Designing a minibinder against a Hyphomicrobiales glycosyl transferase

How does a small protein grip a surface that is both greasy and charged? This site on a glycosyl transferase from Hyphomicrobiales mixes aromatic rings and prolines with lysines and arginines. A binder has to cover the nonpolar groups while leaving the charged ones either partners or access to water.

Target sequence: MQTVVCIRWGTEYGADYVNRLHRAVLRNVARPTRFVAFTDPIDGLDPAIEARPIPAIHLPPGLKPGPWRKLALWAADAAGTLGGLDGDLLFLDLDILVTGALDPLFDHAPGKLVLVRNPTQGRRDGIGNSSVMRFRAGSAPHLVADFEADAVAMSHRFDNEQIYVTKASRLPVAFWPKPWCPSFKHGLLPPWPVYLFRPPVLPAEARVVVFTGHPRPDEALAGRWPAKWYKKFYRSLPPVPWVADHWR

Starting binder sequence: GLEELFPPSMTPAEQQAFIAKMRAVDAEGRFTPSEIMIHLRDARDLDRAGNPSDRDDEEADDAELQRRLRQ

Backbone model:
Amino acid sequence: MQTVVCIRWGTEYGADYVNRLHRAVLRNVARPTRFVAFTDPIDGLDPAIEARPIPAIHLPPGLKPGPWRKLALWAADAAGTLGGLDGDLLFLDLDILVTGALDPLFDHAPGKLVLVRNPTQGRRDGIGNSSVMRFRAGSAPHLVADFEADAVAMSHRFDNEQIYVTKASRLPVAFWPKPWCPSFKHGLLPPWPVYLFRPPVLPAEARVVVFTGHPRPDEALAGRWPAKWYKKFYRSLPPVPWVADHWR
Amino acid sequence: GLEELFPPSMTPAEQQAFIAKMRAVDAEGRFTPSEIMIHLRDARDLDRAGNPSDRDDEEADDAELQRRLRQ
């Protein structure tokens, strides 16, 4: 049994994002696959989706929670915290686009924490992107316990959740093969200012395209990148028609 | 000329469309196209390296762009 999980908090992404992700996962697996959405609220969610409350994580009032909420999924997989999830979990952010088969993501680098490779070398080398992340349930519960013990200090030591998970998990880390999880903005867009006029091409080997905020998949489809007028010099793109094949 | 500001892969039509956008921002011709390109590239690089939130402080962003264009 393969298990895919996602998390949805607040109002930034509606139930439609979860519903589309669920359908995209089902279109792109051949093996038995369980899809679990950790979400509140559930209004508008496809009733076929297994929805669970987001597990509690104690964040201090001064910390902007955002992606730090994803740490809740690292809690020990005792019954009641994650609803009995066990084994390998494939985590997918809501602002990604599944474009190819997911089954190989469950075979790649067994026993390891698998992250998207940072496209740049240097200071960020070895730091993963958690938009497409595979980890074994319960394998690093200290990530939650240590963070909750002094979240302010941890949020200052680690700029974001991705750095914290990568550096503090003490798990062996691997990365997805480079062609599998390209960044829409950093990997697929042609060089600036060319991308203002020419849409990116979807590589045949891509399995998950990572959008990381705006433009979102529906916005890229329409050739929209919400921004103030002066940011349109670099926050603009033409319509990207291939998104329609996968954002449905 | 102005064509030297752009990657060789851009067509003349694409170059002219971008130049038209620059002229709309600086109708009085206070800045050279090279100055505008440098500031826009720097603003883009800051935007890509910084906060991925699409609700960054918009007033600070306005002031930063205007400051770069007026220098």

All structures here are computed, and every change in binding comes from how a structure prediction model rates the variant's interface, with nothing measured. Each trial mutates the current lead, the best design so far, which at first is the starting binder. Residues numbered up to 71 belong to the three-helix binder, and those numbered above 100 belong to the target.

Trial 1. Problem: Binder Met10 lies against target Pro193, Val194 and Phe197, while Glu58 in the third helix has no steady partner. What follows from mutating methionine 10 to glutamine and glutamate 58 to aspartate? Solution: Predicted affinity falls, and the variant cannot be placed reliably. A polar amide may suit that nonpolar patch poorly, though the two mutations are not separated.

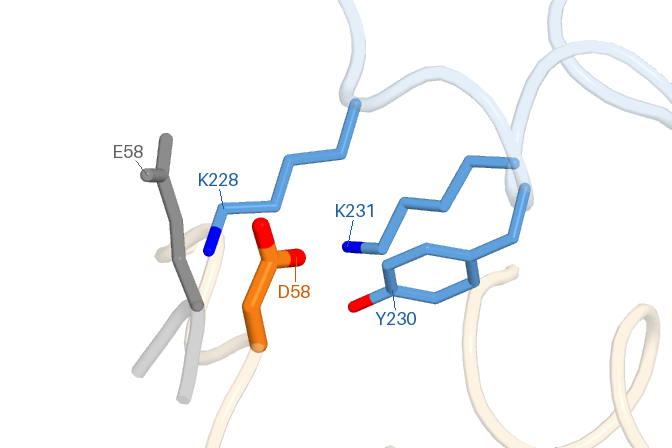
Glutamate 58 to aspartate, overlaid on the earlier pose near Lys228, Tyr230 and Lys231, with the old side chain gray, the new one orange and target residues blue. Here and below, any dashes link polar atoms that lie close in one sampled model; a bond that most other predictions lack is treated as absent in the text.

Trial 2. Problem: Lys21, in the first helix, rests on target Phe233. What does mutating lysine 21 to threonine do? Solution: The mutation is predicted to be tolerated, and the current lead stays. Thr21 still meets Phe233, suggesting that this contact needs no positive charge. Elsewhere, Asp56 gains a salt bridge to Lys231, while Phe18 leaves Phe233 and Val25 leaves Trp229.

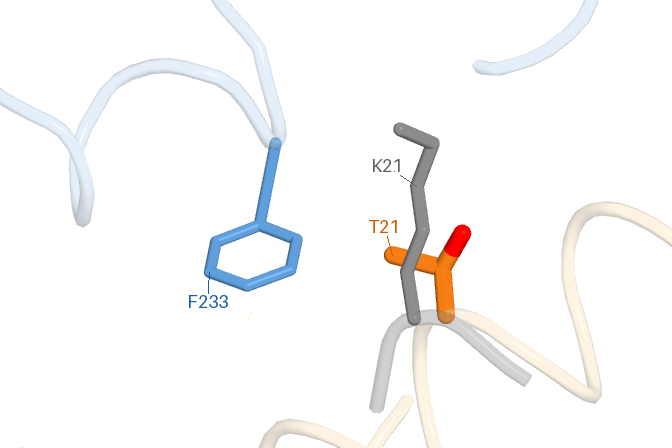
Lysine 21 to threonine, beside target Phe233.

Trial 3. Problem: Val25 in the first helix touches target Trp229 and Phe233, and Arg41 in the second touches Trp192. How do valine 25 to lysine and arginine 41 to threonine fare together? Solution: The pair is far inferior by the score, with no dependable pose. Lysine may bring an unpaired charge among the rings, and threonine may be too short to cover Trp192.

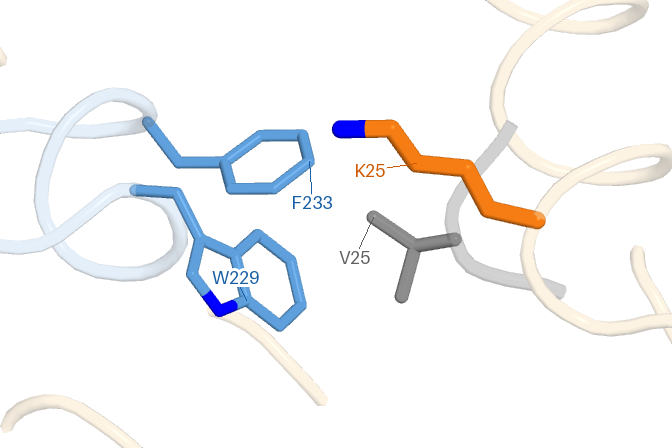
Valine 25 to lysine, overlaid on the earlier pose beside target Trp229 and Phe233.

Trial 4. Problem: With Val25 against target Trp229 and Phe233, what comes of mutating valine 25 to isoleucine alone? Solution: Predicted affinity holds about level, and the mutation is not kept. The binder shifts, setting Ile25 against Lys232 and Phe233. Gains such as Leu5 reaching Trp192 may offset losses such as Met37 leaving that ring.

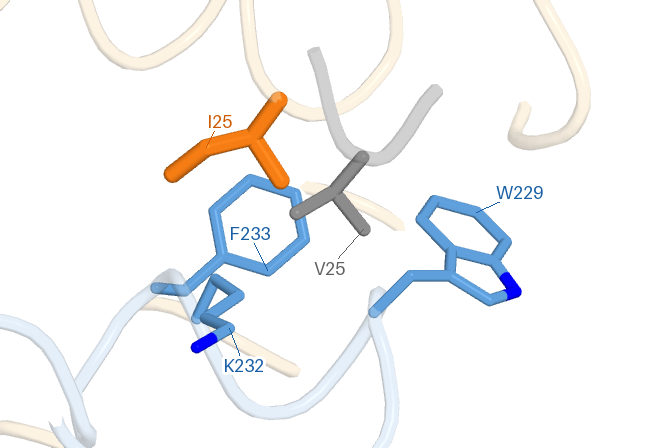
Valine 25 to isoleucine in the new pose, with target Trp229, Lys232 and Phe233.

Trial 5. Problem: Leu40, in the second helix, contacts both Trp192 and Phe233 of the target. What is the effect of mutating leucine 40 to arginine? Solution: It is predicted to be damaging, and the binder's placement becomes uncertain. Leucine probably fills a nonpolar space by these rings that accommodates a long, charged side chain poorly.

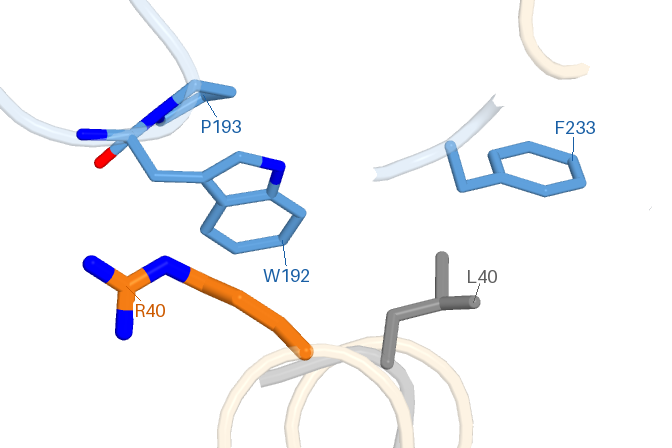
Leucine 40 to arginine, overlaid on the earlier pose near target Trp192, Pro193 and Phe233.

Trial 6. Problem: Loop residue Phe6 touches target Pro193, while Glu14 in the first helix lies against Phe197 and forms a salt bridge with Arg198. What happens on mutating phenylalanine 6 to methionine and glutamate 14 to arginine? Solution: The variant underperforms in silico and has no trustworthy pose. Reversing the charge beside Arg198 plausibly turns attraction into repulsion, although losing the Phe6 ring could also matter.

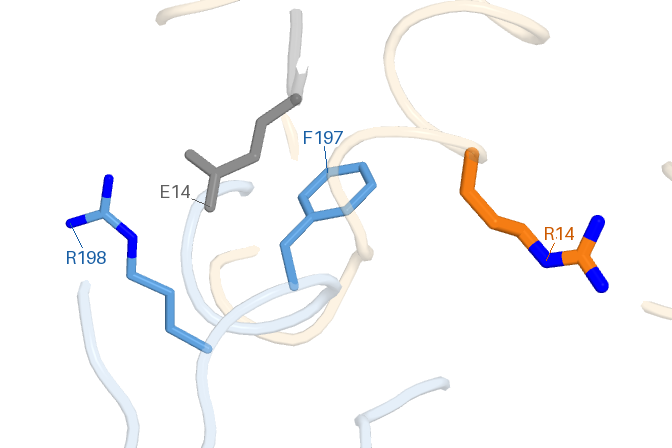
Glutamate 14 to arginine, overlaid on the earlier pose beside target Phe197 and Arg198.

Trial 7. Problem: Glu14 meets target Phe197 and Arg198, and loop residue Asp54 touches His214. How does the design respond to mutating glutamate 14 to tyrosine and aspartate 54 to threonine? Solution: Predicted affinity falls, leaving the new contacts unclear. Tyrosine, like arginine, cannot form the salt bridge to Arg198, a possible common cause, but neither trial isolates position 14.

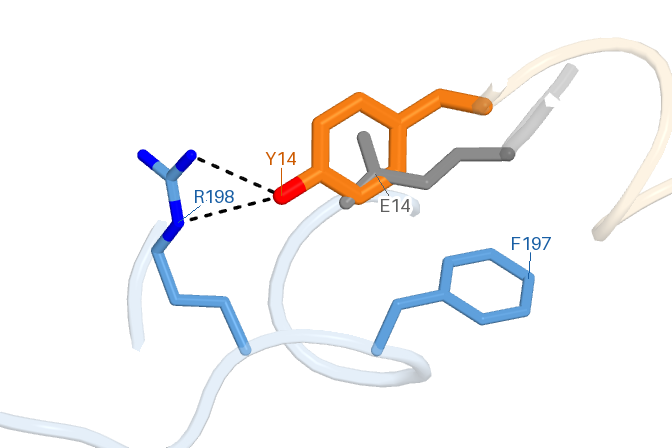
Glutamate 14 to tyrosine, with target Phe197 and Arg198.

Trial 8. Problem: Asp47, in the second helix, rests on target Tyr234 and pairs with Arg235. What does mutating aspartate 47 to glutamate do? Solution: The variant is inferior by the score and cannot be positioned with confidence. Since the charge is unchanged, the extra methylene probably misplaces the carboxylate or crowds its neighbors.

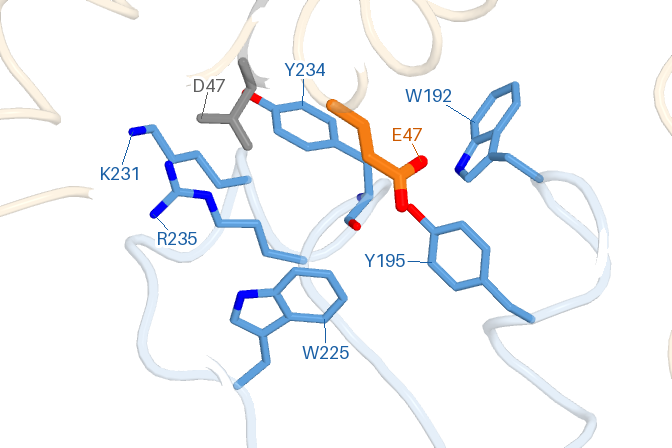
Aspartate 47 to glutamate, overlaid on the earlier pose among target residues including Trp192, Tyr234 and Arg235.

Trial 9. Problem: Phe18, in the first helix, nestles among target Trp192, Pro193, Leu196, Phe197 and Phe233, while Val25 meets Trp229 and Phe233. What follows from mutating phenylalanine 18 to valine and valine 25 to phenylalanine? Solution: The exchange is predicted to be damaging, and no reliable arrangement emerges. Valine may leave a hollow at position 18, or the new ring may crowd position 25.

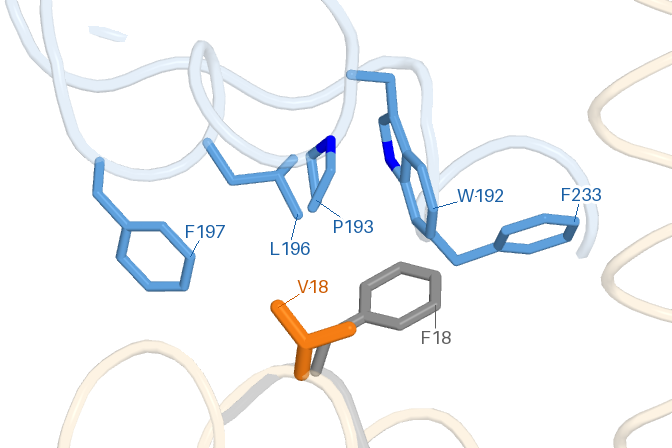
Phenylalanine 18 to valine, with target Trp192, Pro193, Leu196, Phe197 and Phe233.

Trial 10. Problem: In the third helix, Arg55 has no steady partner, and Asp61 forms a salt bridge with target Lys231. How do arginine 55 to aspartate and aspartate 61 to glutamate fare? Solution: Predicted affinity rises, and this variant becomes the current lead. Asp55 forms a salt bridge with Lys185, while Glu61 only grazes Lys231. Replacing a positive charge with a negative one likely suits this basic surface, though neither mutation is tested alone.

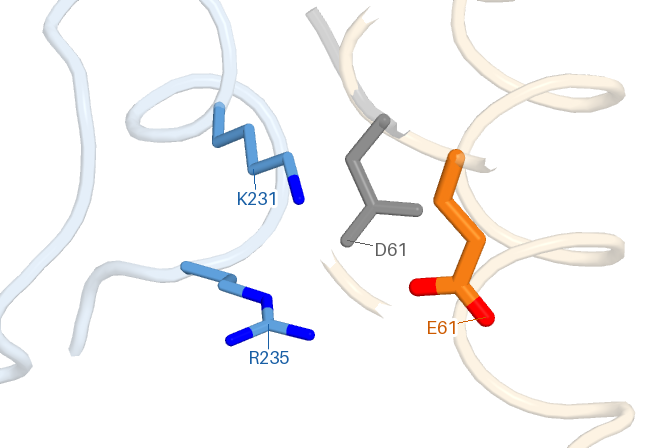
Aspartate 61 to glutamate in the new pose, with target Lys231 and Arg235.

Trial 11. Problem: In the second helix, Met37 touches target Trp192 and Pro193, while Asp47 meets Tyr234 and pairs with Arg235. What comes of mutating methionine 37 to leucine and aspartate 47 to tyrosine? Solution: The pair underperforms in silico. In a shifted pose, Leu37 has no lasting contact, and Tyr47 lies against Tyr195, Trp225 and Tyr234. The added aromatic packing apparently fails to repay the lost salt bridge and reduced coverage of Pro193 and Val194.

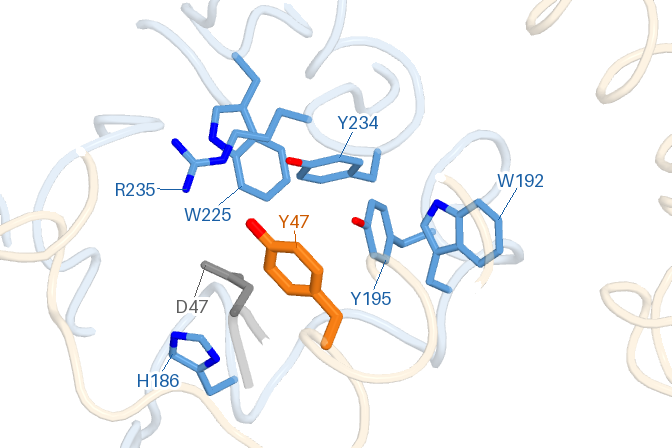
Aspartate 47 to tyrosine in the new pose, among target residues including Tyr195, Trp225, Tyr234 and Arg235.

Trial 12. Problem: Met22 in the first helix just brushes target Phe233, and Arg44 in the second lies along Trp192 and Tyr234. What happens on mutating methionine 22 to valine and arginine 44 to glutamine? Solution: The pair is predicted to be tolerated but is not carried forward. Val22 remains marginal, and Gln44 keeps both ring contacts while adding a hydrogen bond to Tyr195. Lys21 loses Phe233, perhaps cancelling that gain.

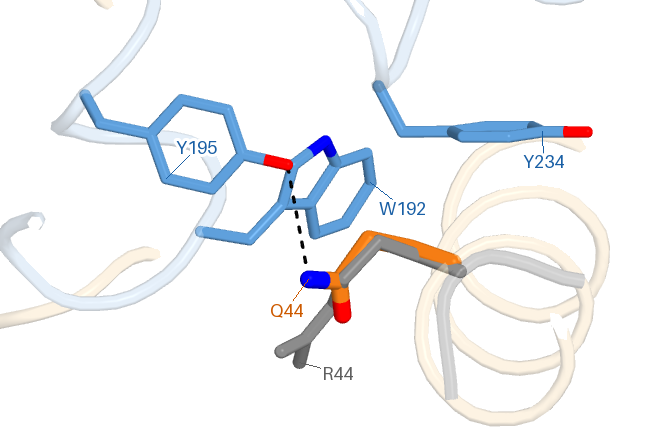
Arginine 44 to glutamine, with target Trp192, Tyr195 and Tyr234.

Trial 13. Problem: Val25 contacts target Trp229 and Phe233, and Arg44 contacts Trp192 and Tyr234. What results from combining valine 25 to isoleucine with arginine 44 to glutamine? Solution: Predicted affinity falls sharply, and the pose becomes uncertain. The contacts do not explain this. Each mutation appears in an earlier, tolerated variant, so tolerance need not transfer between sequences.

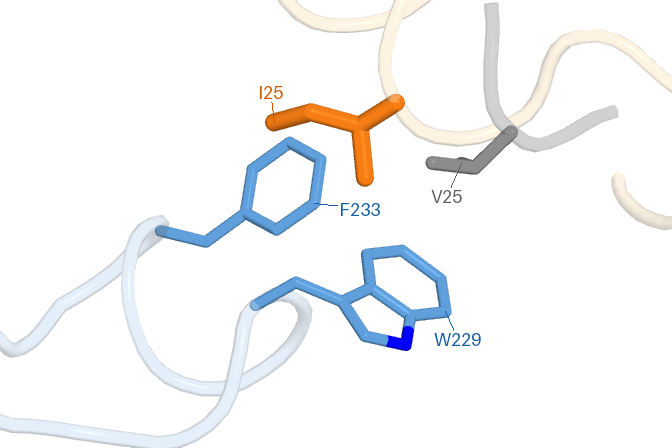
Valine 25 to isoleucine, overlaid on the earlier pose beside target Trp229 and Phe233.

Trial 14. Problem: Asp42, in the second helix, makes no consistent contact with the target. What does mutating aspartate 42 to phenylalanine do? Solution: The variant is far superior by the score and becomes the current lead. Phe42 settles against Tyr234 and the binder shifts, bringing Leu5 to Trp192 and Lys21 to Leu196 and Phe197. Some contacts go, including that of Phe6 with Pro193. The gain belongs to this one mutation, probably through ring packing and the accompanying repositioning.

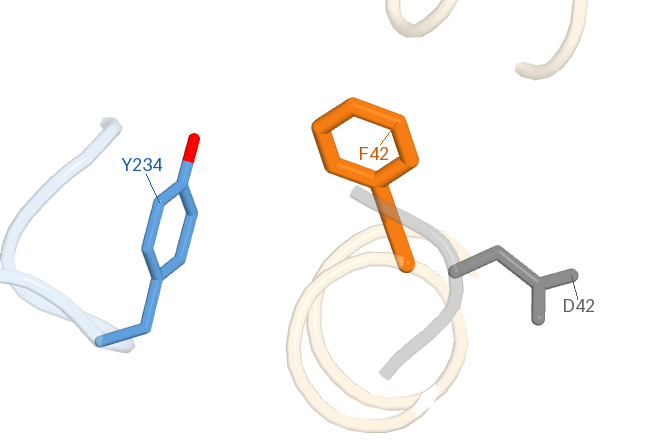
Aspartate 42 to phenylalanine, beside target Tyr234.

Trial 15. Problem: Met22 now presses on target Phe233, and loop residue Arg30 on Trp229. How do methionine 22 to valine and arginine 30 to lysine fare? Solution: They are predicted to be severely damaging. Val22 scarcely reaches Phe233, Lys30 has no steady partner, and a shift undoes the recent packing gains of Leu5 and Lys21. Valine may cost more than in trial 12 because Met22 now has a real contact to lose, but the loss of Arg30 could equally be responsible.

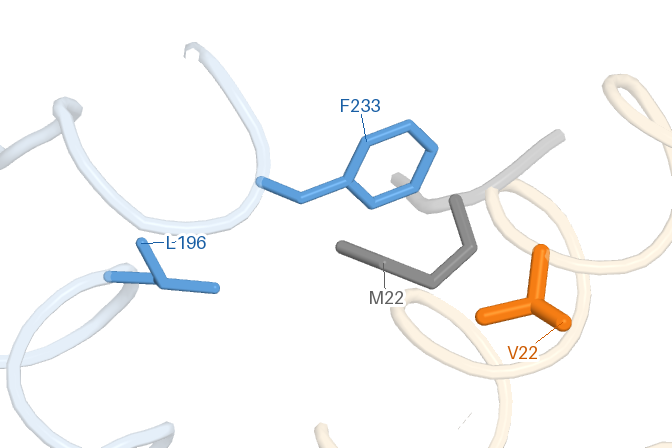
Methionine 22 to valine, with target Leu196 and Phe233.

Trial 16. Problem: Ile36 in the second helix skims target Phe233, while Asp62 in the third forms salt bridges with Lys228 and Lys231. What follows from mutating isoleucine 36 to asparagine and aspartate 62 to histidine? Solution: Predicted affinity is little changed, and the current lead stays. Asn36 remains peripheral, and His62 rests on Tyr230 without either salt bridge. Those bridges may be dispensable, or offset by new packing such as Pro7 against Pro191.

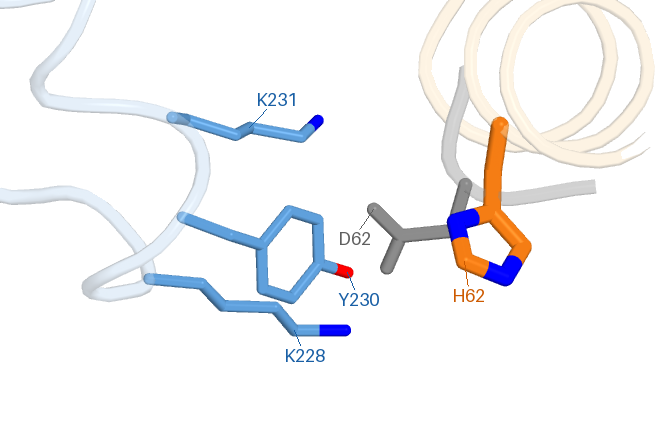
Aspartate 62 to histidine, with target Lys228, Tyr230 and Lys231.

Trial 17. Problem: In the binder's loops, Asp26 lightly touches target Trp229 and Phe233, and Asn51 grazes Asn118 and Thr120. What comes of mutating aspartate 26 to glycine and asparagine 51 to glycine? Solution: The variant roughly ties in silico and is not kept. Gly26 brushes Phe233 and Gly51 brushes His186. Pro52 gains packing against Trp225, Tyr234 and Arg235, but Arg30 leaves Trp229, so the effects may cancel.

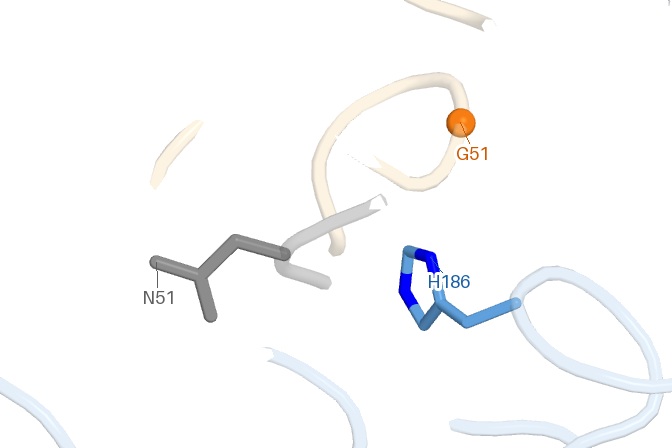
Asparagine 51 to glycine in the new pose, near target His186.

Trial 18. Problem: Loop residue Leu5 lies against target Trp192, and Asn51 still grazes Asn118 and Thr120. What happens on mutating leucine 5 to phenylalanine and asparagine 51 to glycine? Solution: The pair is predicted to be advantageous and joins the current lead. Phe5 keeps the Trp192 contact and Gly51 skims His186, while His39 gains Tyr230 and Pro52 gains Trp225 and Tyr234. A ring may cover tryptophan better, and glycine may let the neighboring proline settle, as trial 17 also suggests. Neither contribution is isolated.

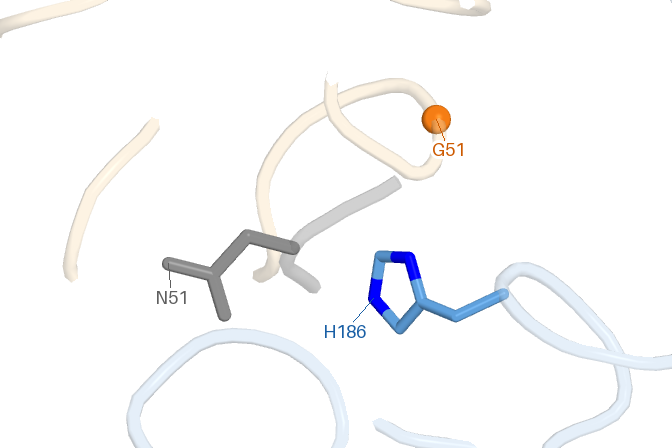
Asparagine 51 to glycine near target His186, with the earlier binder overlaid on this variant's pose.

The best design overall is that of trial 18, which is far superior to the start by the score and has a confidently predicted interface. It carries leucine 5 to phenylalanine, aspartate 42 to phenylalanine, asparagine 51 to glycine, arginine 55 to aspartate and aspartate 61 to glutamate.

Final binder sequence: GLEEFFPPSMTPAEQQAFIAKMRAVDAEGRFTPSEIMIHLRFARDLDRAGGPSDDDDEEAEDAELQRRLRQ

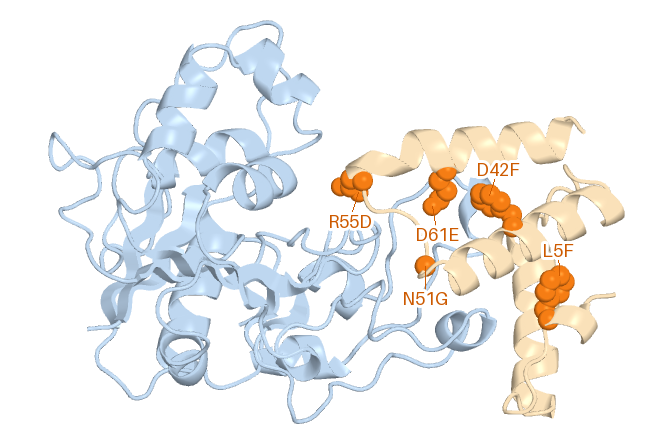
The final complex, with the target pale blue, the binder pale orange and side chains that differ from the start as orange spheres.

The predictions favor broad nonpolar coverage of this target's rings. Binder Phe5, Met10, Phe18 and Leu40 cover the patch from Trp192 to Phe197, while Met22, Val25, Arg30, Phe31 and His39 gather around Trp229, Tyr230 and Phe233. The clearest evidence, from single mutations, supports an aromatic ring at position 42 against Tyr234, leucine over arginine at 40, and the shorter acid at 47, although the last two are tested only in the starting design.

They also favor acids facing the target's basic residues. In the final model, Glu14 pairs with Arg198, Asp54 with Lys185, and Glu58, Glu61 and Asp62 with the cluster of Lys228, Lys231 and Arg235. Individual partners can change, as Asp55 ends up against Gly213. Glycine at 51 may help its loop fit.

The predictions disfavor variants that put charged or polar groups at nonpolar positions 10, 25 and 40, shrink engaged side chains at 18, 22 and 30, or remove the acids at 14 and 47, though most of this evidence comes from paired mutations. Even conservative mutations need checking again whenever the surrounding sequence or the pose changes.